# Swapping antibody side chains against a pyridoxamine 5'-phosphate oxidase family protein

The target is a pyridoxamine 5'-phosphate oxidase family protein from Aeriscardovia sp., possibly a single domain of it: MKLTEEMKDFVNHNLCYVATESDEGKLDLGPKMSMQVLDDSHLMYYERTAGQTYRNLEANGKICIASANLQEKKGFRFYGKVVLHRDGKIFEDACKYAETHSLKKPTVVPVIEVTEIQYLDPARAGKNYEG

The starting antibody Fv, with its heavy and light chains each numbered sequentially: VH: QVQLQETGGGLVQPGGSMKISCVTSGFPLGFPTISWVRQSPGKGLEWVAEIRVFFDETTTYYAPSVKGRFTVSRDDSQNMVYLQMNNLRAEDTGIYYCAQGVFFRHYFLYWGQGTTVTVSS VL: DIVLTQTPLTLPVSPGQRATISCRASQSIGETALFSINWYQQKPGQPPKLLVHAGKLLYSGVPARFSGSGSGTDFTLTIHPVEPEDFATYYCQQSDELPLTFGGGTKLEIK

Predicted starting complex, target first:
Amino acid sequence: MKLTEEMKDFVNHNLCYVATESDEGKLDLGPKMSMQVLDDSHLMYYERTAGQTYRNLEANGKICIASANLQEKKGFRFYGKVVLHRDGKIFEDACKYAETHSLKKPTVVPVIEVTEIQYLDPARAGKNYEG
Amino acid sequence: QVQLQETGGGLVQPGGSMKISCVTSGFPLGFPTISWVRQSPGKGLEWVAEIRVFFDETTTYYAPSVKGRFTVSRDDSQNMVYLQMNNLRAEDTGIYYCAQGVFFRHYFLYWGQGTTVTVSS
Amino acid sequence: DIVLTQTPLTLPVSPGQRATISCRASQSIGETALFSINWYQQKPGQPPKLLVHAGKLLYSGVPARFSGSGSGTDFTLTIHPVEPEDFATYYCQQSDELPLTFGGGTKLEIK
């Protein structure tokens, strides 16, 4: 599913929260400050701690990404399919970015192929983006 | 609702010291980076220093032109960022902005109005 | 350090026309959202204001008459049509590596 220019701009300058679920149904929710647009249909973030979010994604791949901004009166929720990158070009580029910007290197780079987008705007809350 | 305000500028002699401040408010989580950017007629816009807070880690970075002379710090209990400037030179003259960056992306969404530092020999 | 060279230094233009501002980098700038050129507008007595990030993404609230483009070493900010409020100085800035650097500016003036 292609992201609009509005969605790409929004993700690039707002904090995103990531929800995941263990196989037992325990929810995990936290901010991922590195969440960013990889290309027109993918999001990615740098997983540095490899904690519960990572363990949930590795187990079942279930993810929901949400972000909202009160001043802009905008918000989006993203669902998708996750691939975990531990080597290869995407991972190497993320490690290079961390090095050139004096950041802690990622342990893994989750990449999300976006499959569903919902609005969190006050006027459009709960509606799907139809493409 | 994000607001940045610089204070503490003024006139200082070469070789002197000055501390300027930036009051911050209205930050959502995820904007942990504050930079100092200065502007002068001769050099234009120049990134000077940056302070990052990521969870409980604080790191600082400096442009080569000021490294060893300037120190950036922050006091989160007062929502303050400081720039201590030592051994000042004429080329340090300019308007000093504090600017709030987006974590991982190093561009500046919000800028204060600036405070003028004049180093006069 | 990455040096950014803006041309022209001064750009006279009439309202309603197209303005094109160039920014050239001393080395190739990466093509990801994180490795790119950002553009700012500055009016006298005011701080810079973000217009474009990641080379081409318009910041929220920026009019669609602004557009960013380019890759490698050559980047462009285009304003079409130019409106009276657009007369200002424009700066490019790279976020590819520390130290962060800015272009020298392009002053857009009424013709």

All structures and binding outcomes here are computed predictions, not measurements.

## 1. Light Glu97

Problem: Light Glu97 only grazes target Thr100 and His101. What happens on changing glutamate 97 to asparagine?

Solution: The candidate scores level with the starting design, which remains the current lead. Asn97 rests against target Thr100, but this marginal position seems indifferent to losing its charge.

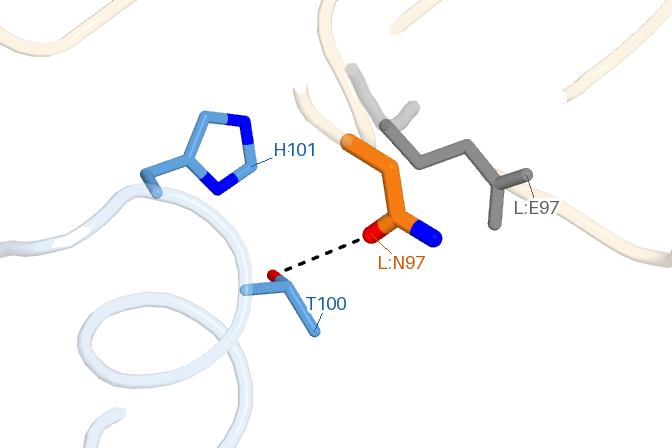
Light glutamate 97 to asparagine near target Thr100 and His101, with the old side chain gray, the new one orange and target residues blue. These views use one predicted model apiece and draw its polar contacts as dashes; the text follows the consensus of the predictions, so the two can differ.

## 2. Heavy Phe104

Problem: Heavy Phe104 touches target Met33, Ser34, Arg48, Tyr97 and Leu103, and its backbone hydrogen-bonds to Tyr97. What does swapping phenylalanine 104 to proline do?

Solution: Predicted binding is about the same, so the swap is dropped. Pro104 gives up target Arg48 and Leu103 but keeps the rest, suggesting that the aromatic ring is dispensable.

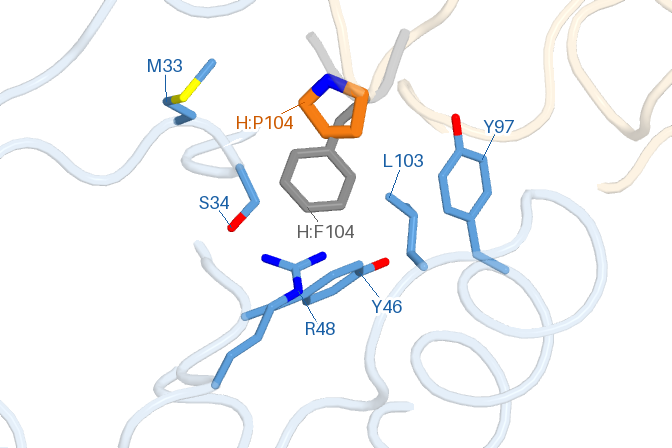
Heavy phenylalanine 104 to proline, with target Met33, Ser34, Arg48, Tyr97 and Leu103.

## 3. Light Leu57

Problem: Light Leu57 lies against target Lys8 and Asp9. How does leucine 57 to isoleucine fare?

Solution: This candidate is more likely to bind, by the model, and becomes the current lead. Ile57 keeps both contacts and adds target Val37, so its branching may fit this hydrophobic spot better. The antibody also shifts, trading several heavy-chain contacts, and the gain may not be purely local.

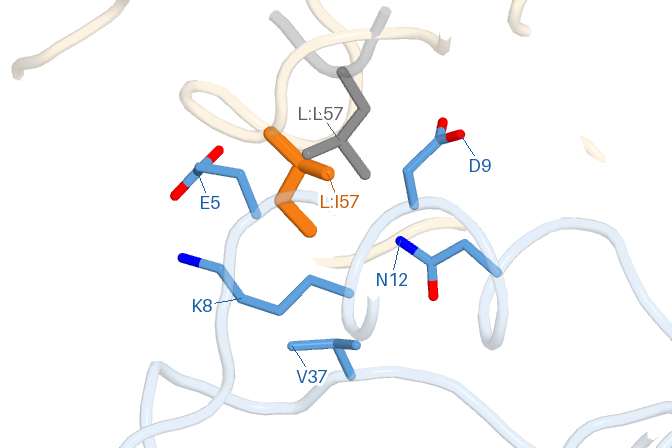
Light leucine 57 to isoleucine, with target Lys8, Asp9 and Val37.

## 4. Heavy Phe104 and light Ala33

Problem: In the current lead, heavy Phe104 touches target Tyr97, and light Ala33 touches target Asn12. What follows from pairing heavy phenylalanine 104 to valine with light alanine 33 to tryptophan?

Solution: The pair is predicted to destabilize the complex and is discarded. Val104 contacts target Ser34 and Tyr97, while Trp33 finds no consistent partner and the binding pose moves. The bulky tryptophan may be hard to accommodate, but neither swap is tested alone.

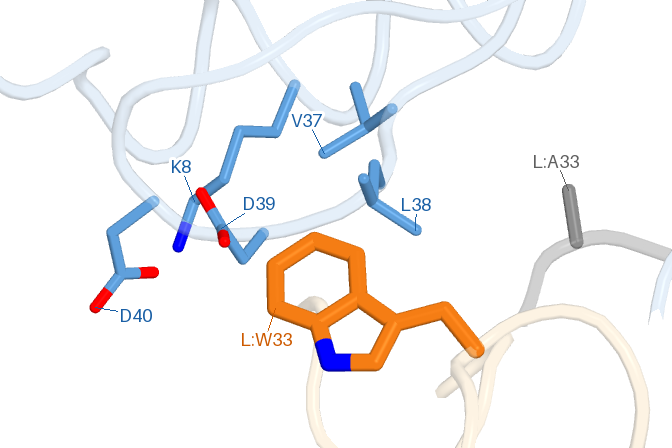
Light alanine 33 to tryptophan near target Lys8, Val37 and Leu38, with the old binder overlaid on the new pose.

## 5. Heavy Tyr107 and light Tyr59

Problem: Heavy Tyr107 hydrogen-bonds to the backbone of target Asn12, and light Tyr59 leans on target His13. What comes of heavy tyrosine 107 to aspartate together with light tyrosine 59 to arginine?

Solution: The result is expected to be a stronger binder, and both swaps enter the current lead. Asp107 hydrogen-bonds to target His13, and Arg59 forms a salt bridge with target Asp9. Charged partners plausibly suit this polar helix, though the credit cannot be divided between them.

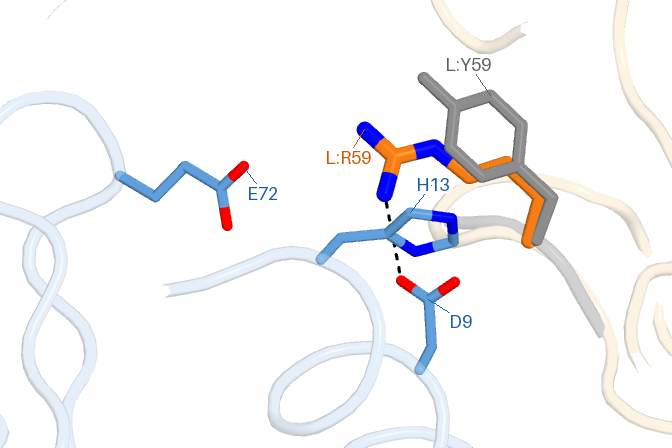
Light tyrosine 59 to arginine, with target Asp9, His13 and Glu72.

## 6. Heavy Phe103

Problem: Heavy Phe103 sits against target Leu15 and Met33. Does phenylalanine 103 to isoleucine matter?

Solution: The model sees little difference, and the current lead stands. Ile103 instead touches target Leu103 and makes a backbone hydrogen bond to target Tyr97. Heavy Phe104 picks up target Met33, so the loop appears to compensate by redistributing its contacts.

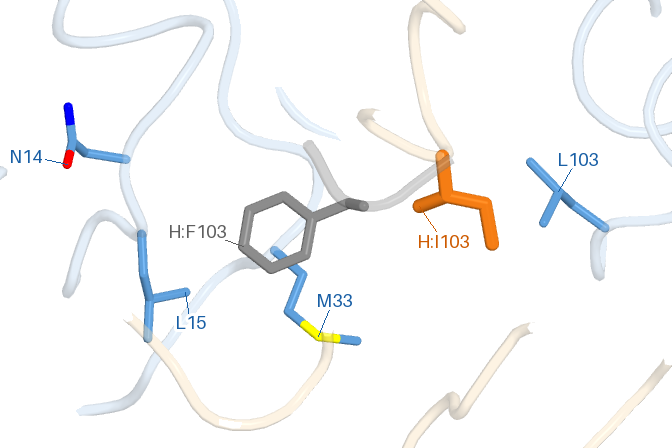
Heavy phenylalanine 103 to isoleucine, with target Leu15, Met33 and Leu103.

## 7. Heavy Leu29

Problem: Heavy Leu29 touches target Leu15. What is the effect of leucine 29 to asparagine?

Solution: Predicted binding holds steady, and the swap is not kept. Asn29 still meets target Leu15, so this contact apparently does not need a hydrophobic side chain.

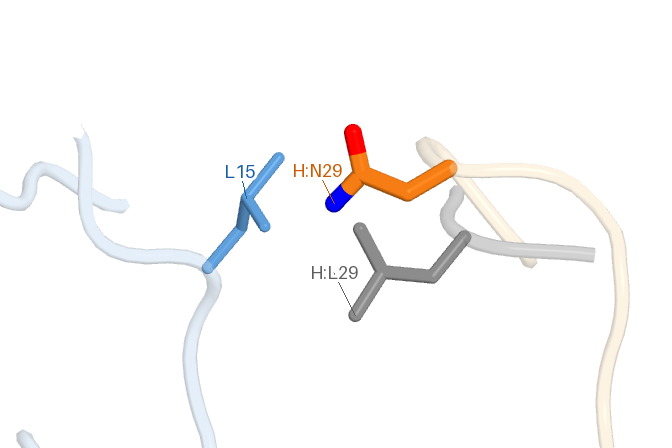
Heavy leucine 29 to asparagine beside target Leu15.

## 8. Heavy Arg105

Problem: Heavy Arg105 rests on target Asn12 and hydrogen-bonds to the backbones of Asn12 and Met35. How does arginine 105 to histidine compare?

Solution: It scores alongside the current lead without replacing it. His105 hydrogen-bonds to target Asn12 and lies against both Asn12 and Gln36. These contacts may offset the lost bond to target Met35.

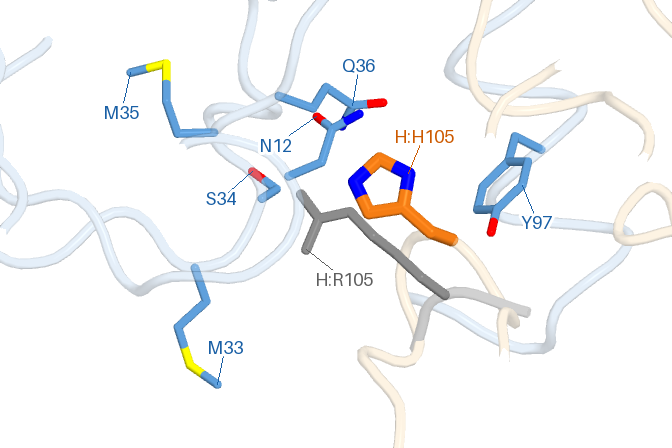
Heavy arginine 105 to histidine, with target Asn12, Met35 and Gln36.

## 9. Heavy Leu109

Problem: Heavy Leu109 presses against target His13. Where does leucine 109 to serine leave the design?

Solution: The candidate is less likely to bind, by the model, so leucine stays. Ser109 gains a hydrogen bond to target His13, but that probably cannot repay the loss of leucine's nonpolar surface against the ring.

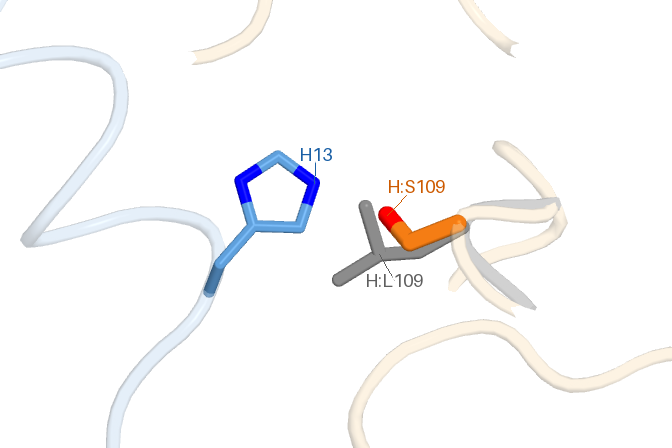
Heavy leucine 109 to serine beside target His13.

## 10. Heavy Arg52 and light Leu34

Problem: Heavy Arg52 hydrogen-bonds to the backbone of target His101, while light Leu34 touches target Gln36, Tyr46 and Tyr97. What if heavy arginine 52 to serine is combined with light leucine 34 to histidine?

Solution: The prediction hardly moves, and neither swap is retained. Ser52 has no lasting target contact, and His34 keeps only target Tyr97. Heavy Phe104 gains packing against target Ser34, Tyr46 and Tyr97, which may cover the losses.

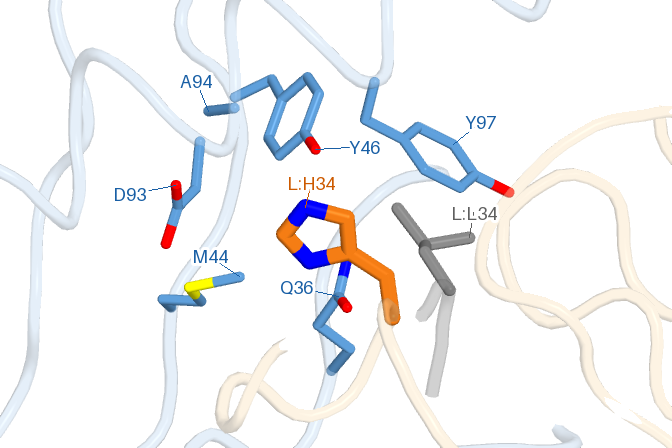
Light leucine 34 to histidine, with target Gln36, Tyr46 and Tyr97.

## 11. Light Ile57

Problem: Light Ile57 contacts target Lys8, Asp9 and Val37. What does isoleucine 57 to glutamine bring?

Solution: This candidate is expected to be a much weaker binder, and isoleucine remains. Gln57 keeps target Lys8 and hydrogen-bonds to Asn12, but loses Asp9 and Val37. Since isoleucine also outscores leucine, the site seems to reward a well-fitted hydrophobic group over an extra polar bond.

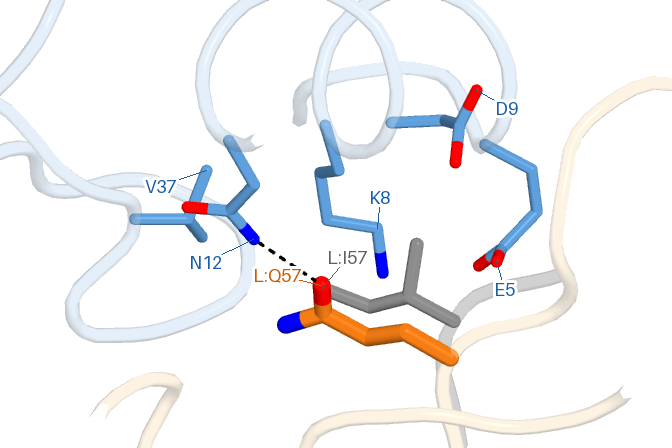
Light isoleucine 57 to glutamine, with target Lys8, Asp9, Asn12 and Val37.

## 12. Light Leu58

Problem: Light Leu58 hydrogen-bonds to target Glu5 through its own backbone. How does the model respond to leucine 58 to phenylalanine?

Solution: The candidate scores below the current lead and is set aside. Phe58 makes the same backbone bond, so the contacts do not explain the drop.

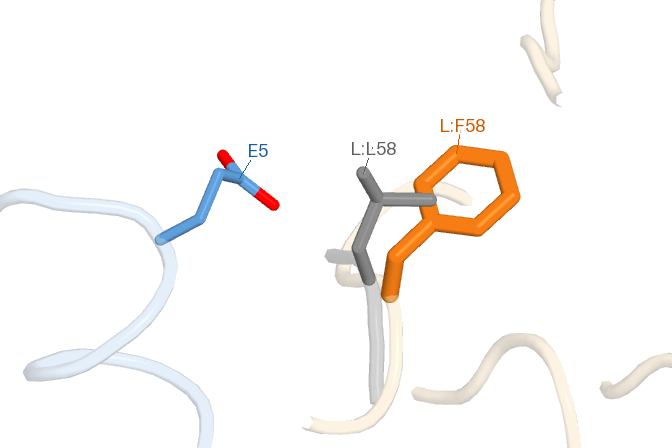
Light leucine 58 to phenylalanine near target Glu5.

## 13. Heavy Phe104 and light Thr32

Problem: Heavy Phe104 now touches target Leu103 and makes a backbone hydrogen bond to target Tyr97, while light Thr32 touches target Met44. How do heavy phenylalanine 104 to tyrosine and light threonine 32 to histidine fare together?

Solution: Predicted stability is essentially unchanged, as is the current lead. Tyr104 keeps the backbone bond but loses target Leu103, and His32 spreads over target Leu38, Met44 and Asp93. The gains and losses may simply cancel.

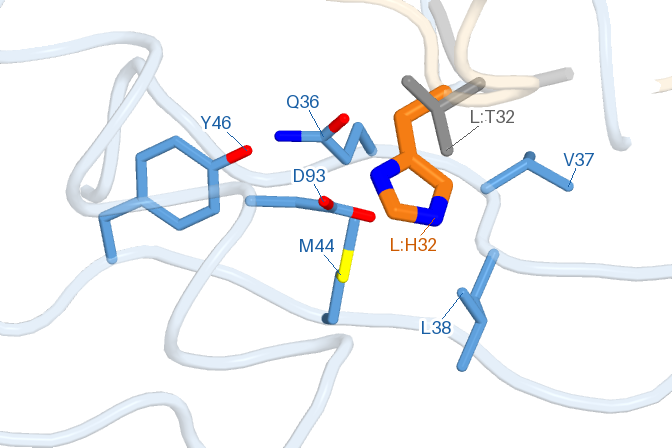
Light threonine 32 to histidine, with target Leu38, Met44 and Asp93.

## 14. Heavy Arg105 and light His53

Problem: Heavy Arg105 rests on target Asn12 and bonds to the Asn12 and Met35 backbones. Light His53, a framework residue, hydrogen-bonds to target Asp9 and Asn12 and lies against Asn12 and His13. What happens with heavy arginine 105 to methionine plus light histidine 53 to threonine?

Solution: The candidate scores far below the current lead and is rejected. Met105 only touches target Asn12, and Thr53 only target His13. Losing the hydrogen bonds at both positions is a likely cause, though each swap's share is unknown.

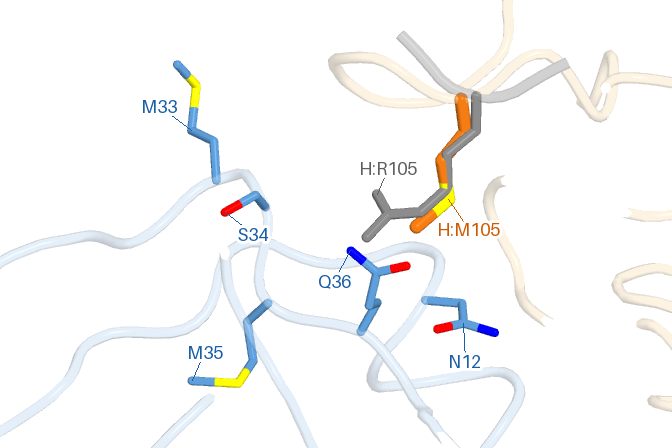
Heavy arginine 105 to methionine, with target Asn12, Met35 and Gln36.

## 15. Heavy Asp107

Problem: Heavy Asp107 hydrogen-bonds to target His13. What does aspartate 107 to glutamate change?

Solution: The swap is predicted to stabilize the complex and joins the current lead. Glu107 keeps the bond to target His13, perhaps reaching it more comfortably with its longer side chain. Other contacts come and go, including two lost hydrogen bonds, so this explanation is tentative.

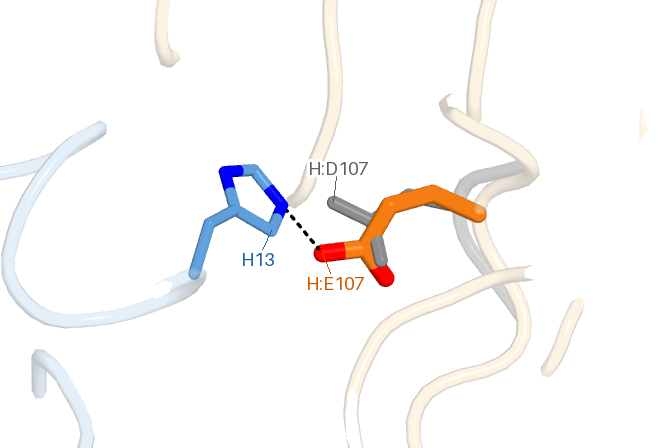
Heavy aspartate 107 to glutamate beside target His13.

## What this target wants

The last candidate is the best overall. It differs from the start at light Ile57, light Arg59 and heavy Glu107, has a confidently modelled interface, and is expected to be a much stronger binder.

Its sequence: VH: QVQLQETGGGLVQPGGSMKISCVTSGFPLGFPTISWVRQSPGKGLEWVAEIRVFFDETTTYYAPSVKGRFTVSRDDSQNMVYLQMNNLRAEDTGIYYCAQGVFFRHEFLYWGQGTTVTVSS VL: DIVLTQTPLTLPVSPGQRATISCRASQSIGETALFSINWYQQKPGQPPKLLVHAGKILRSGVPARFSGSGSGTDFTLTIHPVEPEDFATYYCQQSDELPLTFGGGTKLEIK

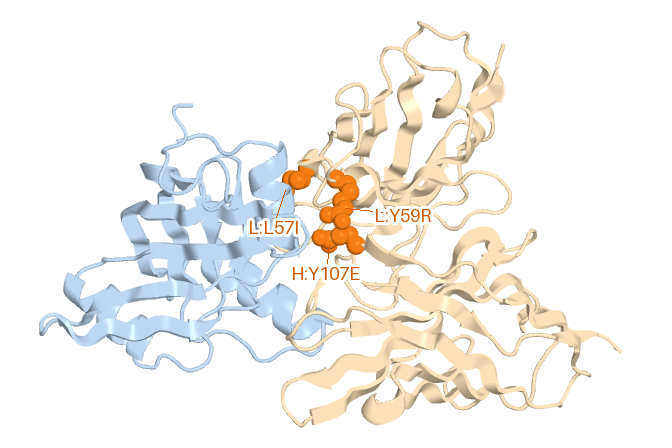
The final complex, with the target pale blue, the binder pale orange and side chains that differ from the start as orange spheres.

The predictions respond most clearly around the target helix bearing Lys8, Asp9, Asn12 and His13. They favor hydrophobic isoleucine at light 57, reaching target Val37, and two partners for target His13: leucine at heavy 109 for packing and glutamate at heavy 107 for hydrogen bonding. Light Arg59 complements target Asp9, though it is never tested alone. Near target Asn12, the model favors keeping hydrogen bonding from light His53 and from arginine or histidine at heavy 105.

Heavy 103 and 104 and light 34 cover the patch around target Met33, Tyr97 and Leu103, where the predictions tolerate more variety. Heavy 29 and light 97 both accept asparagine.

The model disfavors trading hydrophobic packing for a hydrogen bond at light 57 or heavy 109, and stripping the hydrogen bonds from heavy 105 and light 53 together. It also disfavors phenylalanine at light 58, and tryptophan at light 33 paired with valine at heavy 104.